Researcher: The target is small ribosomal subunit protein uS15 from Borreliella burgdorferi: MIDKKQKQKIVSEFGKNESDTGSVGVQIALITGRIKYLTEHLKINKKDHSSKRGLLKLVGQRRSLLRYYQKKDLEAYRMLISKLGLRK

The starting nanobody, numbered sequentially, is: EVQLVESGGGLVQPGGSLTLSCAASGFTISNYLLAWYRQAPGKKRELVAYINNEAVAGYMKSVKGRFTISRDNAKNSVYLQMNSLRAEDTAVYYCAALSPPKLLARWGQGTLVTVSS

Predicted structure:
């Protein structure tokens, strides 16, 4: 999944400081990385139903966080969406 | 325009049944992973059921045996048959289509299901 180096890069890019692992923007970015990993995994392992279920749970969790973030800070939300290549 | 539109929500007594429909327009659902989610007030959106492009379905533990997801590619629609409804099933229900190439989910606006005793 996401290793320690990739996690720290995301925290640095999307957090308020290098130790900011709890902000909504960081959480959305981390979840997006996990979704990308699972999507690539499932291209090869099409019958891995446990990973498919996990992917769908992450998609739902990300949607909840995105709607919260959009309501809290629309400009930060728009920048995050652009950086992550997400659409509505 | 790409849209997903849910319908079929309403007020129902415990033990009752409802069928939710989700019609897609502006794209075809044939190669999409389709899912129903629900969100109760103050809670996170949770997965309910999903169905792949080969019509293989999966369900979360809380609804297994009571809910049935299906798809009709000719009508470009996905359905959720909900039986033996409980107060805990009260939520706004959303359908979603996951595009394999883009890693993005398309979402409907939701349909409200209220189960009141």
């Amino acid at each position: 999944m996401i290793d320690k180096k990739q996690k720290q890069k995301i925290v640095s890019e999307f957090g308020k400081n290098e130790s900011d692992t709890g902000s909504v923007g960081v959480q959305i970015a981390l979840i997006t990385g996990r979704i990308k990993y699972l999507t690539e995994h499932l291209k090869i392992n099409k019958k891995d139903h446990s990973s498919k279920r996990g992917l769908l749970k992450l998609v739902g969790q990300r949607r909840s966080l995105l709607r919260y973030y959009q309501k809290k800070d629309l400009e930060a939300y728009r920048m995050l969406i652009s950086k992550l290549g997400l659409r509505k | 325009e790409v849209q997903l539109v849910e319908s079929g929500g309403g007020l129902v007594q415990p033990g009752g049944s409802l069928t939710l429909s989700c019609a897609a327009s502006g794209f075809t659902i044939s190669n999409y992973l389709l899912a129903w989610y629900r969100q109760a007030p103050g809670k996170k959106r949770e997965l309910v059921a999903y169905i792949n492009n080969e019509a293989v379905a999966g369900y979360m533990k809380s609804v297994k045996g009571r809910f049935t997801i299906s798809r009709d590619n000719a009508k470009n629609s996905v359905y959720l048959q909900m039986n033996s409804l409980r107060a805990e099933d009260t939520a706004v229900y959303y359908c979603a289509a996951l595009s394999p190439p883009k890693l993005l989910a398309r979402w409907g606006q939701g349909t409200l299901v209220t189960v009141s005793s």

Modeller: None of these binders has been made or tested, so every structure and outcome is a prediction.

Researcher: How does Leu33Phe, in CDR1, fare?

Modeller: It ranks far lower than its parent, the starting design. Leu33 rests against the target's Lys52 and Leu56, whereas the mutant has no reliable placement. The rigid ring may be too bulky there.

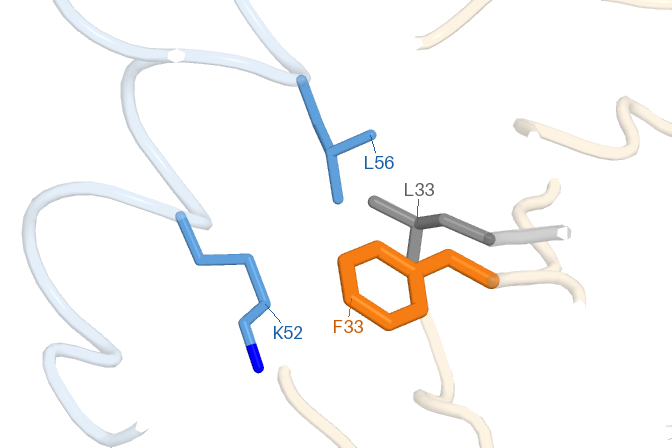
Leu33Phe, with the old side chain gray, the new one orange, and target Lys52 and Leu56 blue. These views use one predicted model apiece and draw its polar contacts as dashes; the text counts only contacts that most of the models share.

Researcher: And Tyr50Phe, in CDR2?

Modeller: That also ranks far lower. Tyr50 lies against target Lys52 and Leu56, and removing just its hydroxyl leaves the complex uncertain. Those contacts don't explain why the hydroxyl matters.

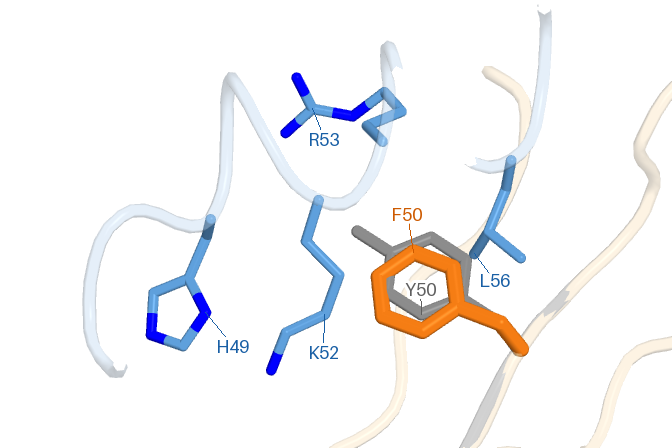
Tyr50Phe laid onto the parent's pose, with target His49, Lys52, Arg53 and Leu56.

Researcher: What about Leu98Arg, in CDR3?

Modeller: The mutant ranks far below the parent. Leu98 makes a hydrophobic contact with target Val59, and with arginine no dependable arrangement emerges. A positive charge probably suits this basic target poorly.

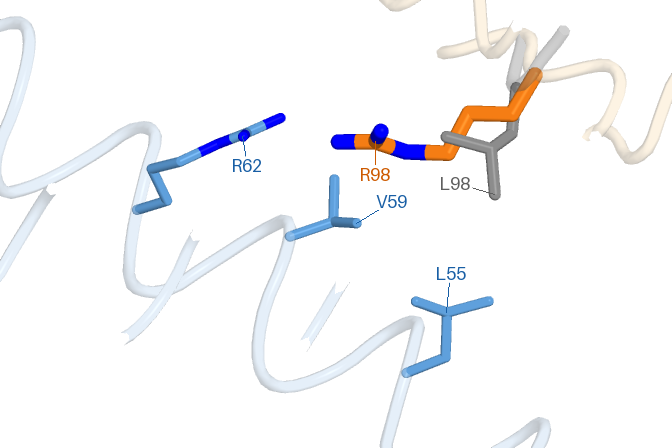
Leu98Arg laid onto the parent's pose, with target Leu55, Val59 and Arg62.

Researcher: Ala105Trp, in the same loop?

Modeller: Much lower in rank. Ala105 only grazes target Val59, but the tryptophan mutant cannot be placed with confidence, suggesting too little room for an indole ring.

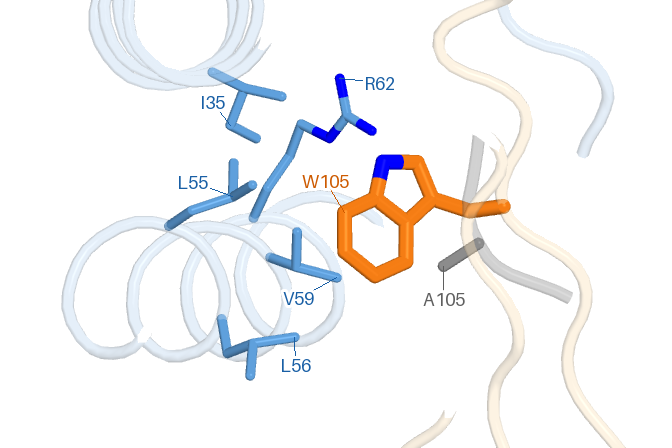
Ala105Trp with target Ile35, Leu55, Leu56, Val59 and Arg62.

Researcher: What does Tyr50Thr do?

Modeller: It ranks far lower, and its binding mode is unresolved. Threonine keeps a hydroxyl but is probably too short to replace the ring against target Lys52 and Leu56.

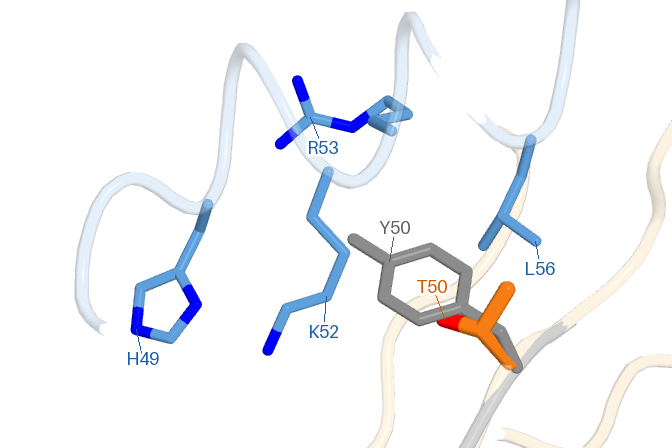
Tyr50Thr overlaid on the parent's pose, with target His49, Lys52, Arg53 and Leu56.

Researcher: And Ala35Tyr, in CDR1?

Modeller: This mutant falls far below the parent. Ala35 lightly brushes target Leu56, while tyrosine yields no trustworthy complex. A large ring may crowd the binder residues gathered around that leucine.

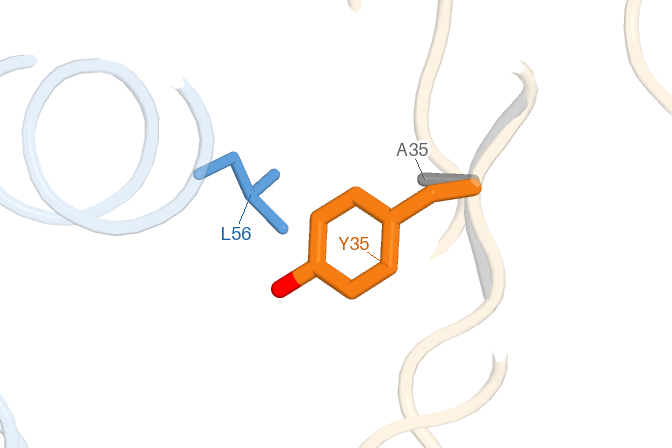
Ala35Tyr overlaid on the parent's pose, with target Leu56.

Researcher: How about Leu103Ala, in CDR3?

Modeller: It ranks about level, so the parent stays. Leucine leans on target Lys36 and Thr39; alanine instead has a backbone hydrogen bond to target Arg62. The loss and gain may offset each other.

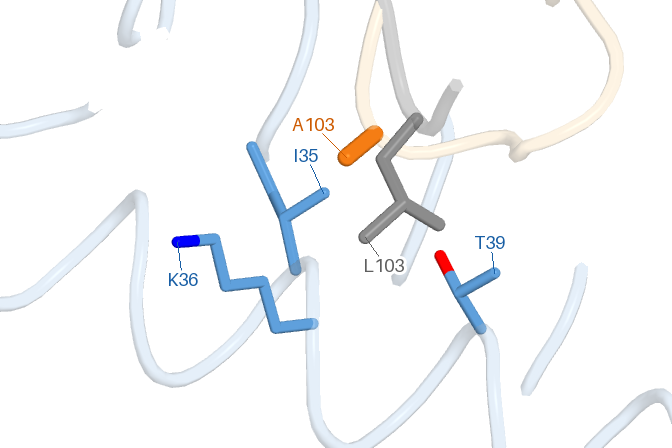
Leu103Ala with target Ile35, Lys36 and Thr39.

Researcher: What happens with Tyr50Glu?

Modeller: It ranks much lower, with no convincing placement. Although target Lys52 is positive, a carboxylate apparently cannot substitute for tyrosine's broad contact with that residue and target Leu56.

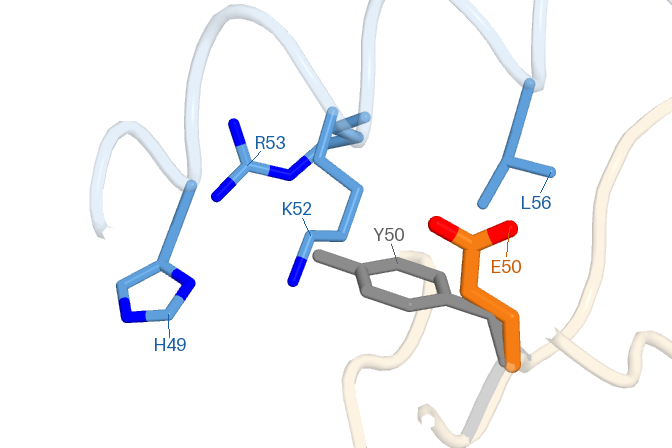
Tyr50Glu laid onto the parent's pose, with target His49, Lys52, Arg53 and Leu56.

Researcher: And Lys102Pro, in CDR3?

Modeller: This ranks higher and becomes the parent. Neither residue touches the target consistently, and binder Leu103 loses its contact with target Thr39, so contacts don't explain the gain. Proline may stiffen the loop, or removing a positive charge may help.

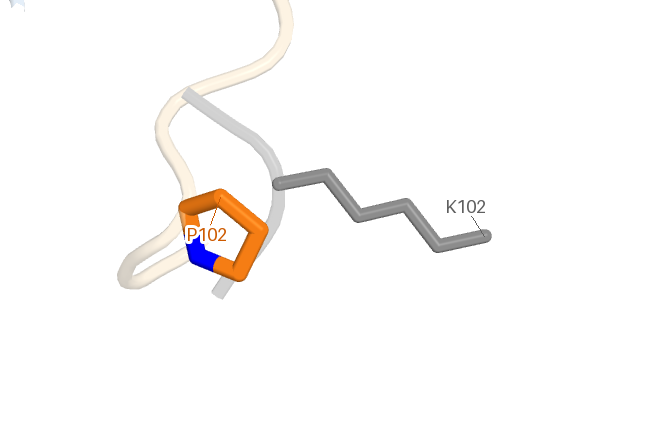
Lys102Pro, with no target residue close enough to draw.

Researcher: What about its neighbour, Pro101Met?

Modeller: The rank is essentially unchanged, and proline stays. Pro101 just brushes target Thr39 and methionine finds no lasting partner, so little seems to be at stake.

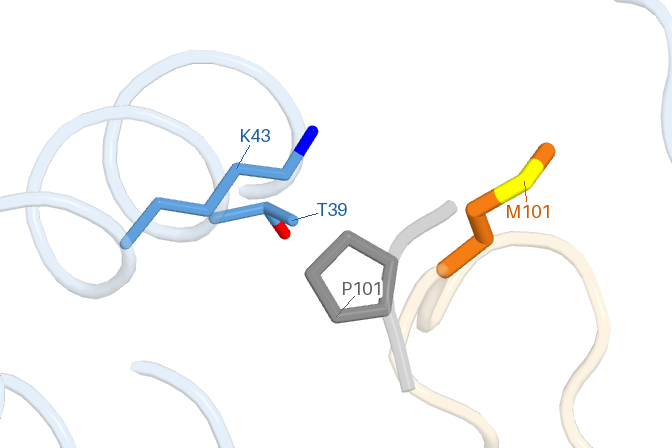
Pro101Met with target Thr39 and Lys43.

Researcher: Gly58Asn, in CDR2?

Modeller: The mutant ranks higher and is carried forward. Glycine has no persistent contact, while asparagine just reaches target Arg53. So light a touch is a thin explanation; reduced backbone flexibility might contribute.

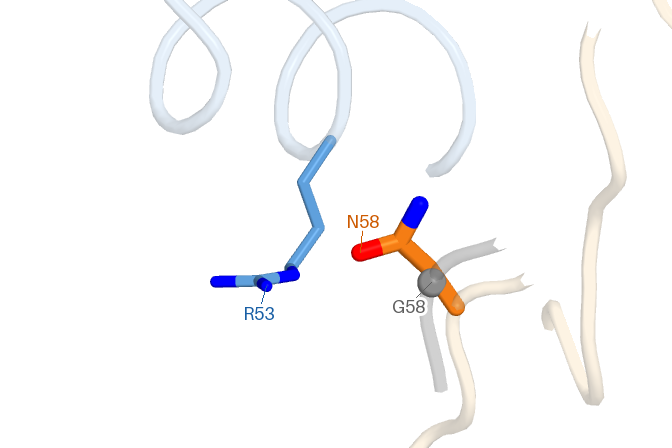
Gly58Asn with target Arg53.

Researcher: How do Leu33Pro and Asn58Gln fare together?

Modeller: They rank far lower. In the parent, Leu33 meets target Leu56 and Asn58 grazes target Arg53; the double mutant has no reliable binding mode. Proline could distort the backbone, but neither mutation is isolated.

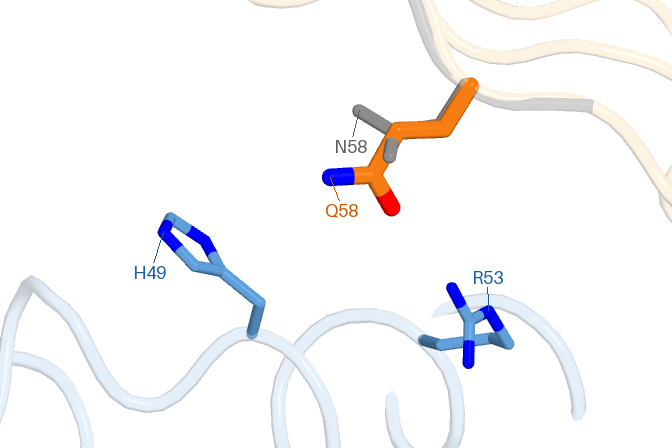
Asn58Gln laid onto the parent's pose, with target His49 and Arg53.

Researcher: And Leu98Ile with Ala105Asp, both in CDR3?

Modeller: The pair ranks higher, giving a new parent. Leu98 sits against target Leu56 at this stage, whereas isoleucine only skims target Leu56 and Val59. Asp105 firms up alanine's faint contact with that valine and forms a salt bridge with target Arg62. The charge pairing is a plausible reason, though the two mutations' effects cannot be separated.

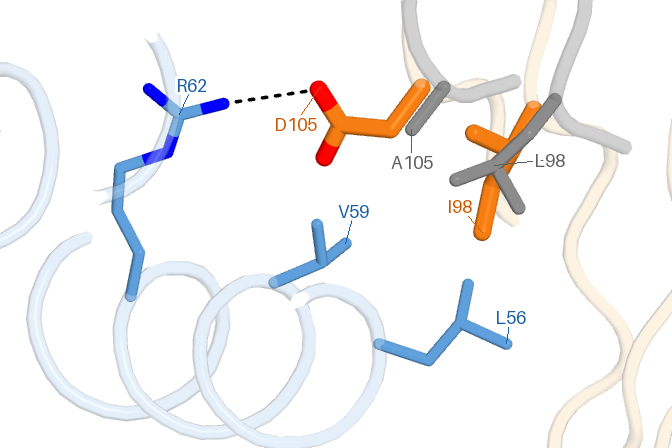
Leu98Ile and Ala105Asp with target Leu56, Val59 and Arg62.

Researcher: What does Leu104Glu do in that loop?

Modeller: It roughly ties with the parent and is not kept. Both side chains lie against Arg87, in a target loop, and glutamate adds a salt bridge. The cost of taking water away from the charges may cancel the benefit.

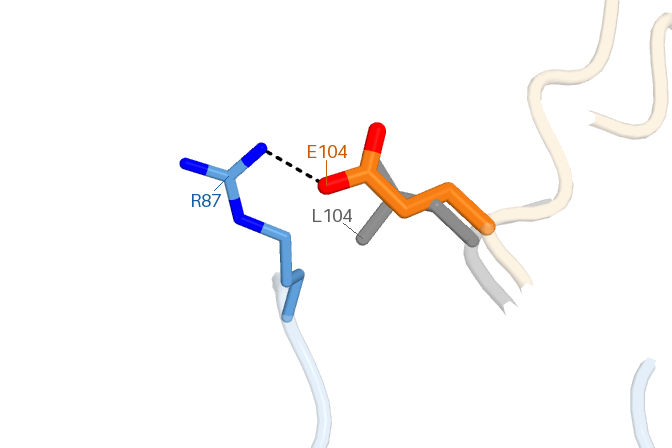
Leu104Glu with target Arg87.

Researcher: How about Tyr50Ser?

Modeller: It ranks lower. Tyrosine's contacts with target Lys52 and Leu56 shrink to a light touch on the leucine. Elsewhere, binder Arg45 loses its backbone hydrogen bond to target Ser64, and binder Met60 leaves target Arg53. Removing the ring may let the whole binder shift.

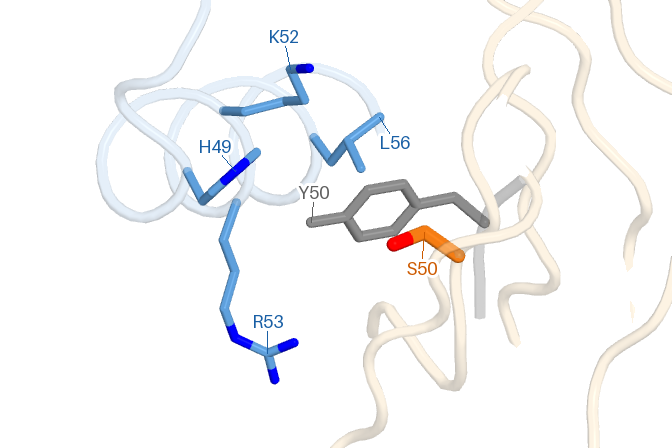
Tyr50Ser with target His49, Lys52, Arg53 and Leu56.

Researcher: And Leu33Gln?

Modeller: That ranks far below the parent. Leucine's fit against target Lys52 and Leu56 gives way to an uncertain complex. A polar amide is probably a poor partner for the target's leucine.

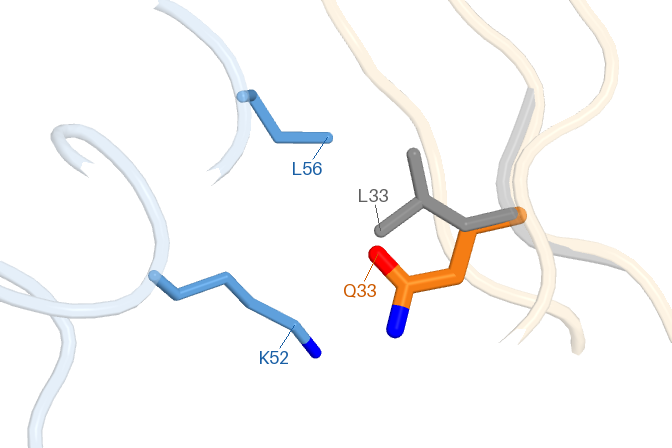
Leu33Gln overlaid on the parent's pose, with target Lys52 and Leu56.

Researcher: What happens with Pro100Leu, in CDR3?

Modeller: It ranks higher and takes over as parent. Proline has no stable contact, but leucine reaches target Leu55, and binder Leu103 gains target Val59. This hydrophobic packing seems to outweigh two losses: binder Leu33 leaves target Lys52, and binder Pro101 leaves target Thr39.

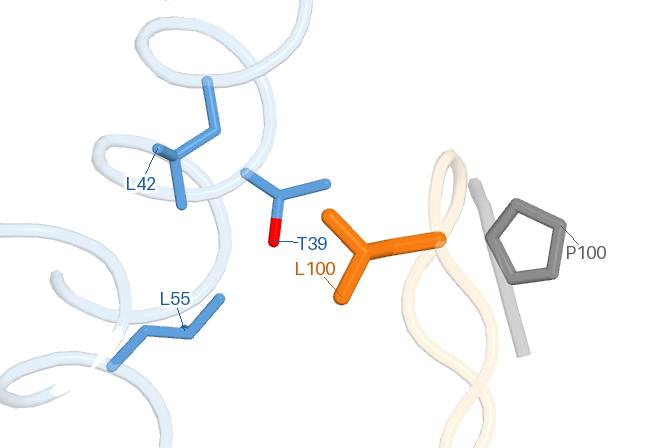
Pro100Leu with target Thr39, Leu42 and Leu55.

Researcher: And Leu104Asp?

Modeller: The mutant ranks lower. Aspartate trades leucine's packing against target Arg87 for a salt bridge, whereas glutamate has both. The loop also rearranges: binder Pro102 gains target Ile35, Val59 and a backbone hydrogen bond to Arg62, while binder Pro101 loses target Lys43 and binder Leu103 loses target Ile35 and Leu55. Packing may matter more than charge here.

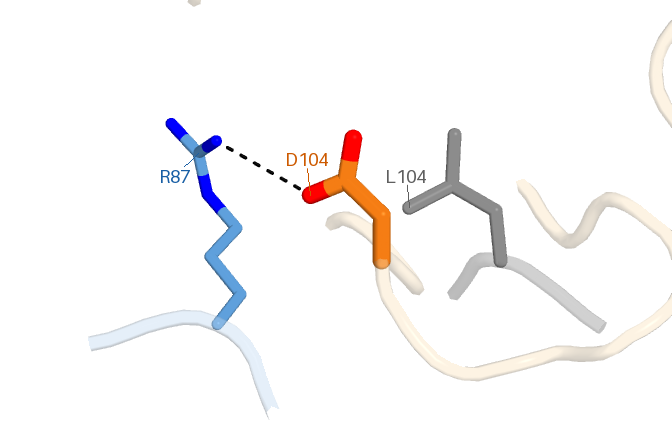
Leu104Asp with target Arg87.

Researcher: Which design comes out best overall?

Modeller: The one carrying Gly58Asn, Leu98Ile, Pro100Leu, Lys102Pro and Ala105Asp ranks far higher than the start and has a confidently predicted interface. Its sequence is: EVQLVESGGGLVQPGGSLTLSCAASGFTISNYLLAWYRQAPGKKRELVAYINNEAVANYMKSVKGRFTISRDNAKNSVYLQMNSLRAEDTAVYYCAAISLPPLLDRWGQGTLVTVSS

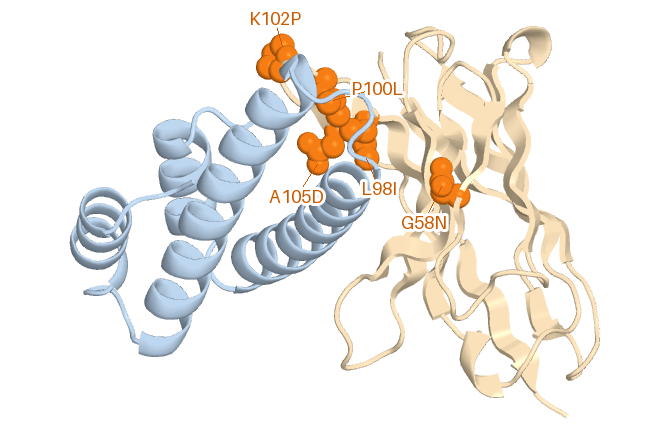
The final complex, with the target pale blue, the binder pale orange and side chains that differ from the start as orange spheres.

Researcher: So what does this target want from a binder?

Modeller: The predictions favor hydrophobic cover for the target's helical patch of Leu55, Leu56, Val59 and Gly60. The binder's Leu33, Tyr37, Leu47, Tyr50 and Ile98 surround target Leu56, with Tyr37 also hydrogen bonding to its backbone. Binder Leu100, Leu103 and Trp107 cover the rest.

They also favor binder Asp105 facing target Arg62, at least alongside Ile98, together with proline at 102, asparagine at 58, and a side chain at 104 that can lie along target Arg87. An extra salt bridge alone does not guarantee a higher rank.

On the binder, they disfavor large aromatics at 35 and 105, arginine at 98, aspartate at 104, and every replacement tried for Leu33 or Tyr50, even one as conservative as Tyr50Phe.